Target, a bacterial ABM domain-containing protein: MFGRVGIIKHTGDTDEILKILRSKEDLFQSADGLISVTYIKISDSEFLGLSQWETKQDMENAASLVQEIMSNFMDKIAEPPMFKEGEIGYQFKK

Starting binder, a nanobody (VHH), numbered sequentially along its chain: DVQLQESGGGSVQAGGSLTLSCTASGLVKFLNYMGWYRQAPGKERELIATIFSTGTIRYKDSVQGRFIITRDNTGDNTKSTVTLQMNRLKPEDTAVYYCNTQLVVSADITWGQGTRVTVSS

Here is the predicted structure of the unmutated complex.
Amino acid sequence: MFGRVGIIKHTGDTDEILKILRSKEDLFQSADGLISVTYIKISDSEFLGLSQWETKQDMENAASLVQEIMSNFMDKIAEPPMFKEGEIGYQFKK
Amino acid sequence: DVQLQESGGGSVQAGGSLTLSCTASGLVKFLNYMGWYRQAPGKERELIATIFSTGTIRYKDSVQGRFIITRDNTGDNTKSTVTLQMNRLKPEDTAVYYCNTQLVVSADITWGQGTRVTVSS
């Protein structure tokens, strides 16, 4: 399993951006190898996205979909996104 | 993959102008942004201008109104070029200037080789 985290700082309203992202479930459902997507509100002007994929290749194959998702907030972006990615070393679900 | 090539650096008297160019080649359709950073001797690298895939532009306050970032949108999926027009240059603008970019599905940041700008008083 492969994970990617992105931190987005913006000039908009985090609640409104997350509302738009919640409306994109059909896009997420169509992504081959996507396991989960989590968004965390950090502040009114900052949020975190975490995605989990079966493989890194599945994530890379989804470039057009990721670009479509990001287009919903990139016009409000304040600085380049911070991304980190790697193999998922441990996950626990209760 | 994306490769970056920078050009246009050099020496200029205070009050002068220079234009930097950065050409991205490879998978440029999926670039998130192209940005310009600079690093003066003994200082940290600082972001000064960014143009995002949506066309949104951001400037650091210290260069706002003097520097202009533009992108040549040719629709060519193999190359994308941004320029940084630097006007009314000051000795404080002396630095190595770097362009960078990132693909939408990569955490890796691609950096140019850097181009030196020297502004004499």

The site combined a helical stretch of the target around Ala63 and Met74, a loop from Ile77 to Pro81, and strands carrying Arg4, Phe83 and Glu85. In the starting binder, CDR1 reached both the helical stretch and the loop's prolines, CDR2 covered Met74 and the loop, and CDR3 lay against the strands and the helix.

All structures were modeled, so every effect on binding is a prediction and not a measurement. Each mutant was built from and compared with the reference, the best design up to that point.

## V105Y

The V105Y mutant scored far below the starting design. Val105, in the binder's CDR3, had packed against target Glu60, Ala63 and Val66. Tyrosine kept the first two contacts but lost Val66, and CDR2 lost its packing on target Glu79 and Ala78. The ring was probably too large to settle where valine had, disturbing the fit further away.

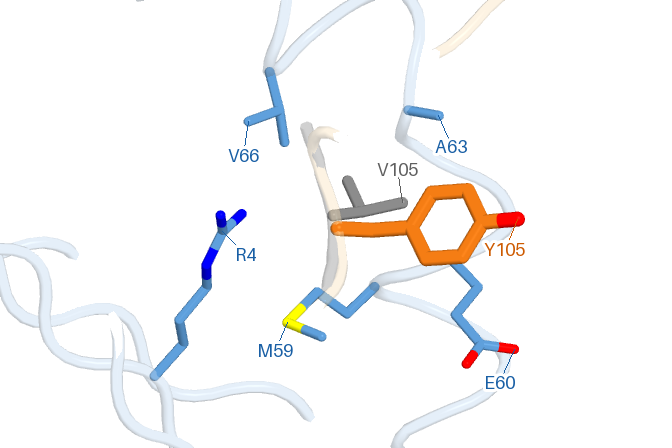
V105Y beside target Glu60, Ala63 and Val66, with the old side chain gray, the new one orange and target residues blue. Dashes in these pictures mark polar contacts in a single prediction; only those that persist from model to model count as bonds in the text.

## F30N/T54G/Q102G

With F30N/T54G/Q102G, the nanobody was expected to be a much weaker binder. Its Phe30 had rested on target Ala63 and Ser64, Thr54 on Met74, and Gln102 on Phe83. The substitutions removed side-chain bulk from all three CDRs, and no reliable complex emerged. This mutant could not show which loss mattered most.

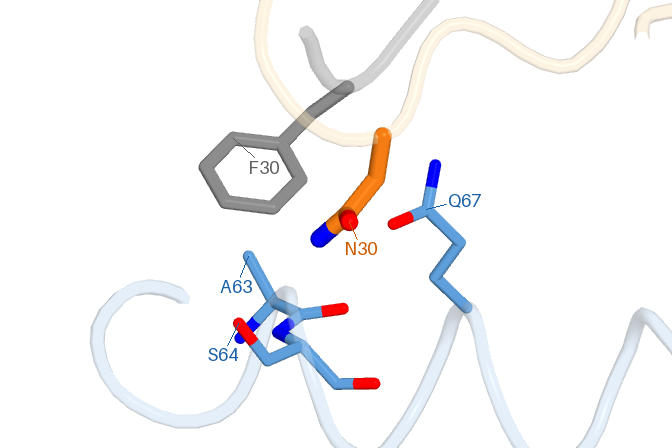
F30N near target Ala63, Ser64 and Gln67, with the mutant overlaid on the reference pose.

## F30N

F30N alone also scored far below the reference, and the binder could not be placed with confidence. Its phenylalanine had offered a broad, nonpolar face to the small side chains of target Ala63 and Ser64, which a short, polar asparagine presumably could not cover. This substitution was enough to account for the preceding result, leaving the effects of T54G and Q102G unknown.

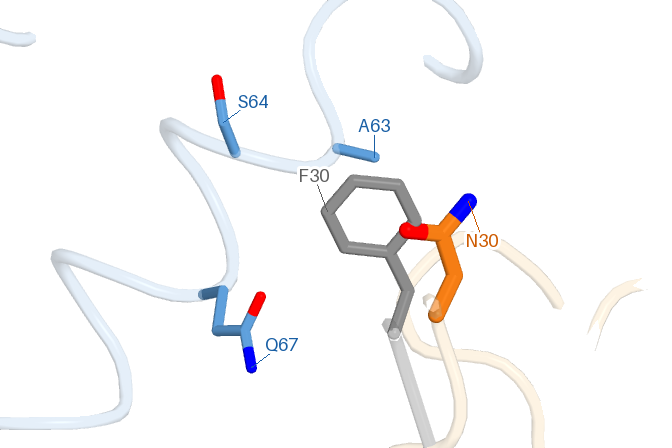
F30N alongside target Ala63, Ser64 and Gln67.

## F52L

A much weaker binder was predicted for F52L. Phe52, in the binder's CDR2, had spanned target Met74, Ile77, Glu79 and Pro80, and with leucine the binding mode became uncertain. Since leucine is also hydrophobic, the ring's size and flat shape likely mattered. Aromatic faces pack well against methionine and proline.

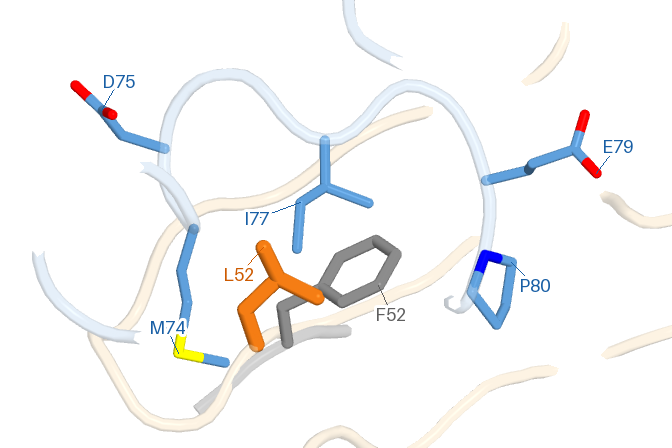
F52L among target Met74, Ile77, Glu79 and Pro80.

## T54N

T54N scored about level with the reference. Asparagine at this CDR2 position packed on target Met74, as threonine had. Elsewhere, binder Asn32 gained packing on target Met70, and binder Arg58 gained a hydrogen bond to the backbone of target Asp75. These additions brought no clear benefit, and the substitution was not retained.

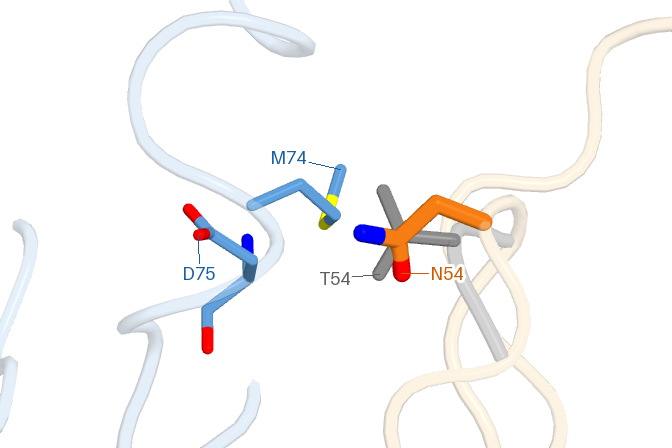
T54N next to target Met74 and Asp75.

## K29R

Predicted binding was essentially unchanged by K29R. This CDR1 residue hydrogen-bonded to target Gln67 through its own backbone, which arginine did as well as lysine. The positive charge was also preserved, so the neutral result made chemical sense. The starting design remained the reference.

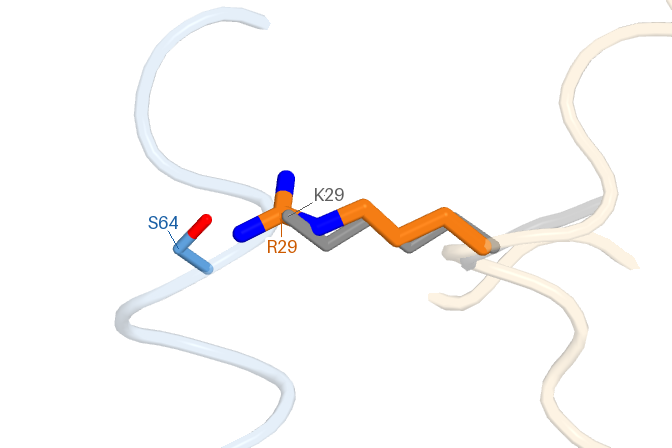
K29R near target Ser64.

## F30I/T56R/V105F

The F30I/T56R/V105F mutant scored far below the reference and gave no dependable pose. It removed the binder's ring over target Ala63 and Ser64, added one where Val105 had met target Val66, and put a long cation at position 56, which had only grazed target Met74, Asp75 and Ile77. The changes at 30 and 105 resembled earlier costly ones, but their shares could not be separated.

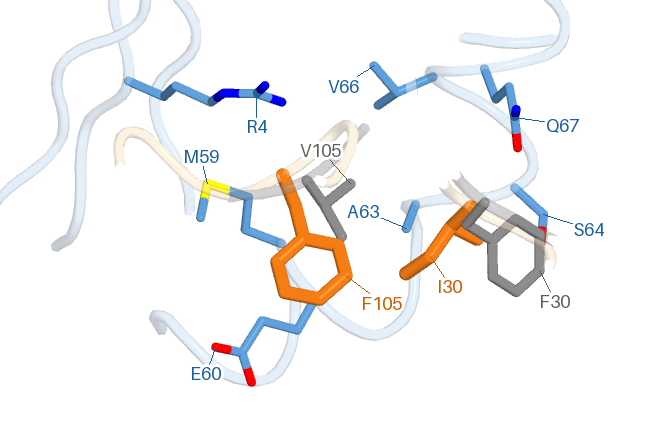
V105F and F30I with target Glu60, Ala63, Ser64 and Val66.

## F30Y/N32Y/V105I

F30Y/N32Y/V105I was likewise expected to bind much more weakly. Binder Asn32 had made only faint contact with target Met70, Met74, Pro81 and Phe83, while Phe30 and Val105 had packed on the helix around target Ala63. All three side chains grew, so crowding was plausible, but the modeled complex was too uncertain to locate any clash.

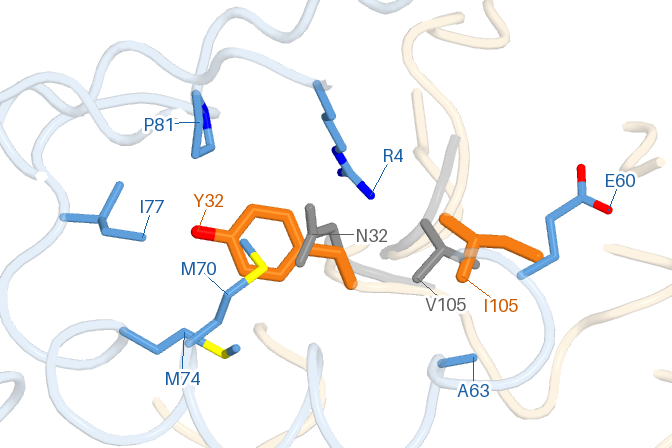
V105I and N32Y with target Ala63, Met70, Met74 and Pro81.

## R58E

R58E put the design far below the reference. Arg58, in the binder's CDR2, had hydrogen-bonded to the backbone of target Ile77 and packed on Ala78. Glutamate is shorter and cannot donate a hydrogen bond to a backbone carbonyl, and it may also have been repelled by target Asp75 and Glu79. No trustworthy pose was obtained.

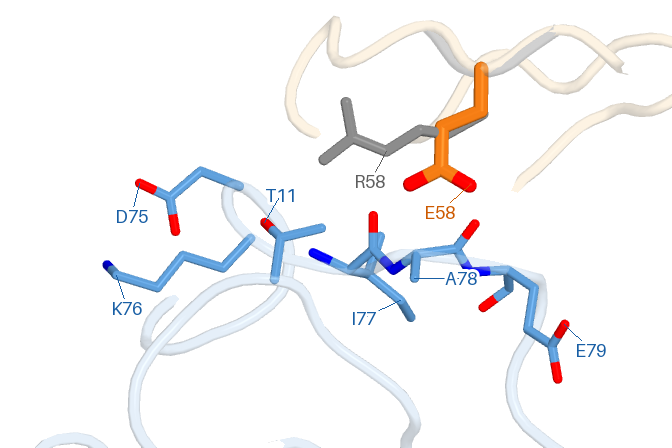
R58E near target Asp75, Ile77, Ala78 and Glu79, superimposed on the reference pose.

## T56I

T56I was expected to be a weaker binder. Threonine at this CDR2 position had only brushed the target, whereas isoleucine packed on target Asp75, and binder Arg58 gained a bond to that residue's backbone. However, Arg58 lost its packing on target Ala78, and binder Ala107 lost its backbone hydrogen bond to target Glu85. The larger side chain may have shifted the binder, trading local contact for a poorer overall fit.

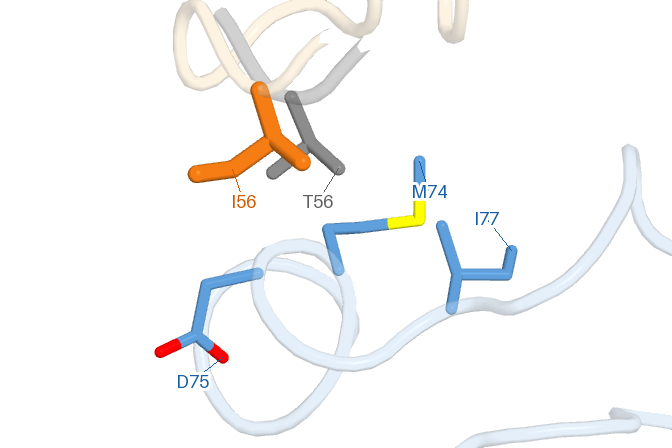
T56I beside target Met74, Asp75 and Ile77.

## Y33F/R58P/V104W

The score for Y33F/R58P/V104W fell far below the reference, with no convincing placement on the target. Binder Tyr33, which had packed on target Pro80 and Pro81, lost only its hydroxyl. Proline at 58 removed the side chain bonded to target Ile77. Tryptophan added considerable bulk at Val104, which had packed on target Ala63 and Gln67 while its backbone bonded to Arg4. The latter two substitutions seemed harsher, though none was tested alone.

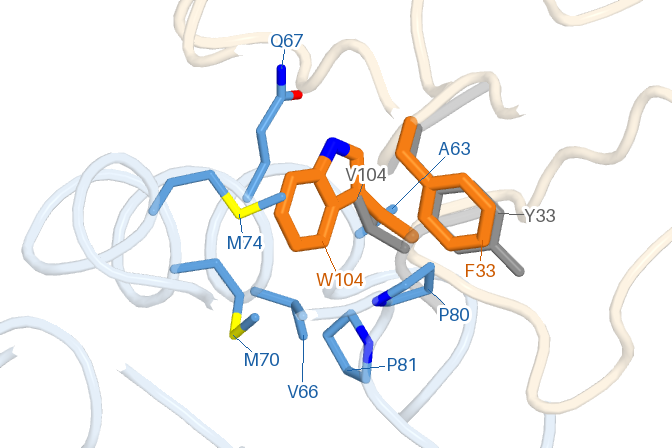
V104W and Y33F with target Ala63, Gln67, Pro80 and Pro81.

## L31I/N32L/L103K

L31I/N32L/L103K scored far above the reference and replaced it. Where binder Asn32 had hardly reached target Met70, Met74, Pro81 and Phe83, leucine packed against all four. Binder Ile31 only skimmed target Gln67, and position 103 had no consistent target contact before or after. Covering a hydrophobic patch with a nonpolar side chain was the likeliest explanation, but N32L was never isolated, and the other substitutions could have shaped the loops. All three were carried forward.

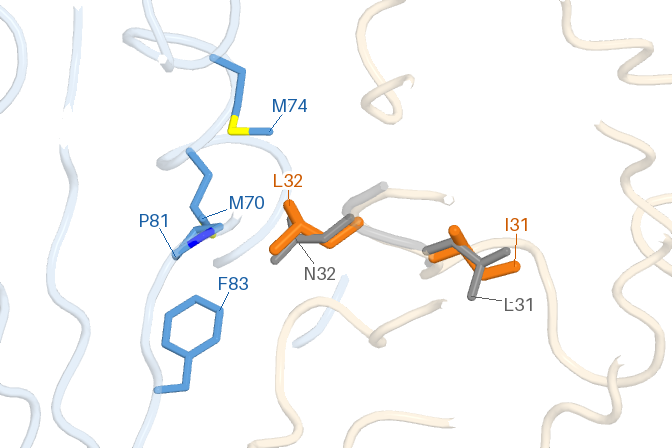
N32L and L31I with target Met70, Met74, Pro81 and Phe83.

## F30Y/L32V/F52H

Against the new reference, F30Y/L32V/F52H was expected to be a much weaker binder. It added a hydroxyl to the ring over target Ala63, shortened the leucine on the Met70 patch, and put a smaller, more polar ring against target Ile77 and Pro80. Reduced hydrophobic packing at binder positions 32 and 52 was a reasonable suspect, but the pose was too poorly defined to confirm it.

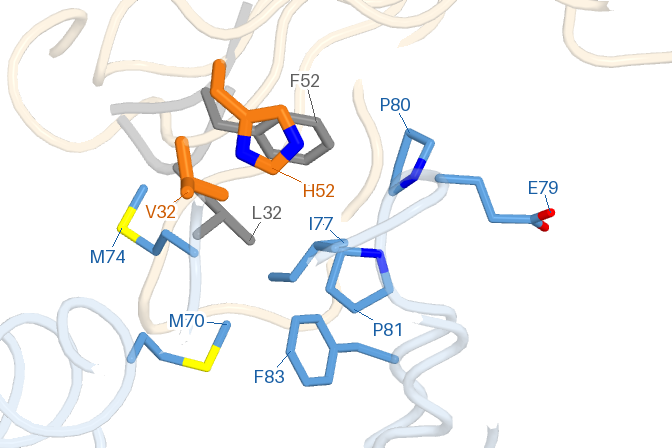
F52H and L32V with target Met70, Met74, Ile77, Pro80 and Phe83.

## F52E

F52E scored far below the reference, and the model found no clear binding mode. The substitution replaced the binder's ring with a carboxylate facing target Met74, Ile77 and Pro80, close to the like charge of Glu79. Together with F52L, it suggested that this surface needed a broad nonpolar partner.

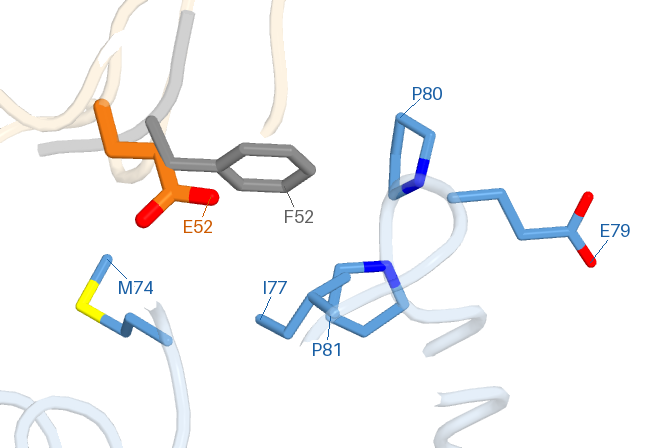
F52E facing target Met74, Ile77, Glu79 and Pro80.

## T56Q

For T56Q, the prediction was weaker binding. In this reference, binder Thr56 hydrogen-bonded to the backbone of target Met74 and packed on Asp75. Glutamine kept the packing but lost the bond. Isoleucine had also scored lower, in a background without that bond, so threonine's compact size may have mattered as well as its hydroxyl.

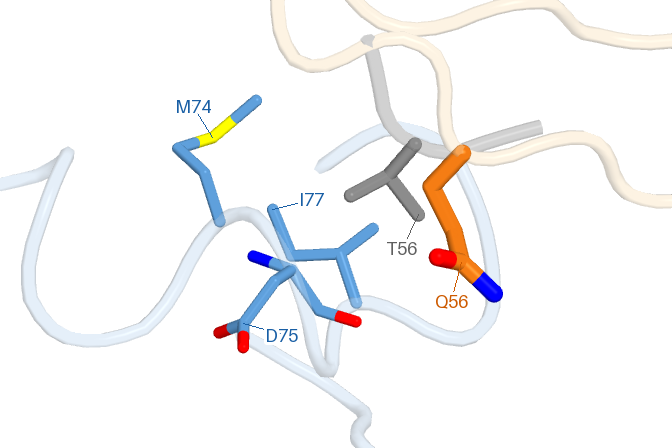
T56Q alongside target Met74, Asp75 and Ile77.

## T54N revisited

Made in the L31I/N32L/L103K background, T54N scored above the reference and was carried forward. Binder position 54 still packed on target Met74, and the backbone of binder Val105 gained a hydrogen bond to target Arg4. Meanwhile, binder Leu32 and Thr56 lost their packing and hydrogen bond, respectively, to target Met74, and binder Tyr33 lost target Pro81. These exchanges did not readily explain the gain. Given its earlier neutral result, the substitution's value appeared to depend on the surrounding sequence.

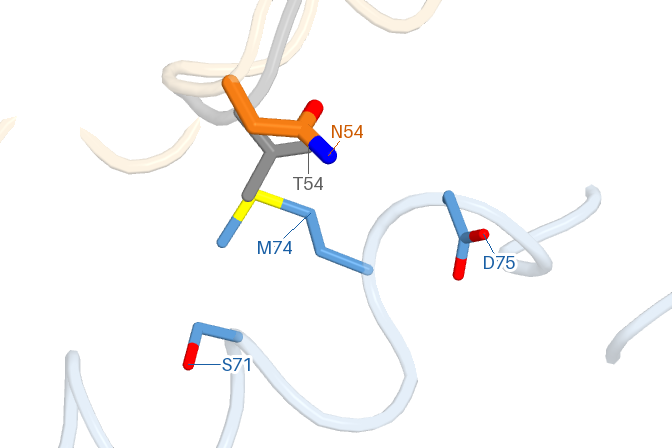
T54N near target Ser71, Met74 and Asp75.

## K29R/F30Y/N54G

The K29R/F30Y/N54G mutant scored below the updated reference. Binder position 29 touched target Gln67 only lightly with either side chain. Tyr30 kept target Ala63 and Ser64 and added Gln67, while Gly54 gave up Met74.

The three contacts lost with T54N returned, but binder Thr50 left target Pro80, and the bonds from binder Arg58 to target Asp75 and binder Val105 to target Arg4 disappeared. Losing Asn54 may have contributed, although F30Y could not be ruled out.

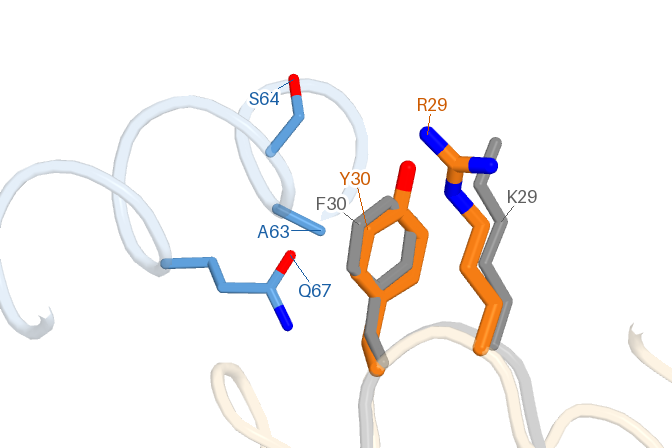
F30Y and K29R with target Ala63, Ser64 and Gln67.

## V105W

V105W was expected to be a much weaker binder. Like tyrosine before it, the binder's tryptophan kept target Glu60 and Ala63 but lost Val66. The backbone hydrogen bond to target Arg4 also went. Both results suggested that a large ring kept CDR3 from seating closely.

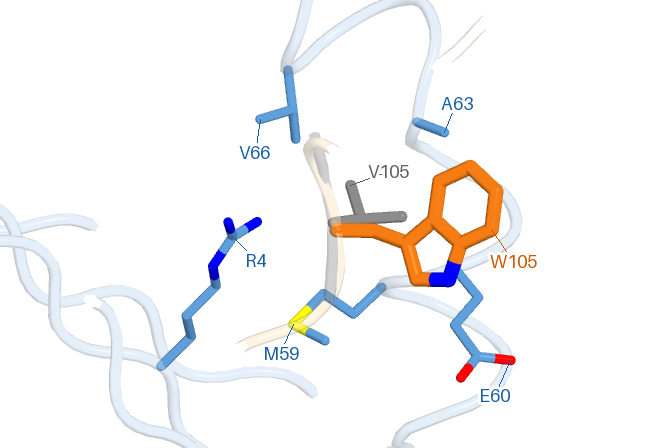
V105W beside target Arg4, Glu60, Ala63 and Val66.

## F52W/N54A/Q102K

F52W/N54A/Q102K scored far below the reference and yielded no well-defined complex. It enlarged the binder's ring against target Ile77 and Pro80, trimmed the side chain on Met74, and introduced a positive charge beside Phe83. Tryptophan may have been too large, but the accompanying substitutions left that unresolved.

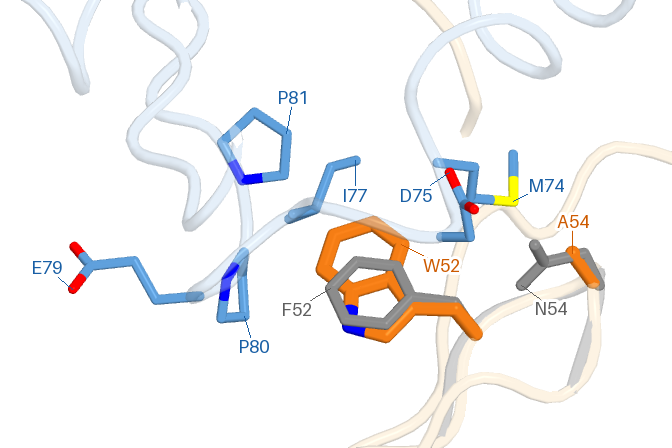
F52W and N54A near target Met74, Ile77 and Pro80, overlaid on the reference pose.

## The resulting design

The best design carried L31I/N32L/T54N/L103K. It scored far above the start, and its interface was modeled with confidence.

Its sequence: DVQLQESGGGSVQAGGSLTLSCTASGLVKFILYMGWYRQAPGKERELIATIFSNGTIRYKDSVQGRFIITRDNTGDNTKSTVTLQMNRLKPEDTAVYYCNTQKVVSADITWGQGTRVTVSS

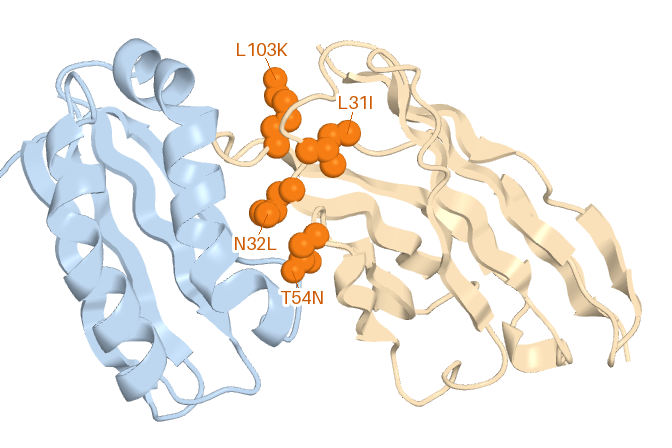
The final complex, with the target pale blue, the binder pale orange and side chains that differ from the start as orange spheres.

The predictions favored nonpolar side chains sized to each part of the target. The binder's Phe30 covered target Ala63 and Ser64, Phe52 spanned Met74, Ile77, Glu79 and Pro80, and the compact Val105 reached Val66. Binder Leu32 lay on target Met70, Pro81 and Phe83, though its benefit was seen only together with Ile31 and Lys103. Binder Tyr33, Leu47 and Thr50 surrounded target Pro80, and Gln102 met Phe83, but none was varied alone.

Among polar residues, the models favored the binder's Arg58 as a donor to the backbone of target Asp75 and Ile77, a small threonine at 56, and asparagine at 54 in the improved background. The backbone of CDR3 bonded to target Arg4 through positions 104 and 105, and to Glu85 through 107. Binder position 29 accepted either lysine or arginine.

The clearest changes to avoid in the binder, as predicted, were a small polar residue at 30, leucine or an acid at 52, larger side chains at 56, charge reversal at 58 and bulky aromatics at 105.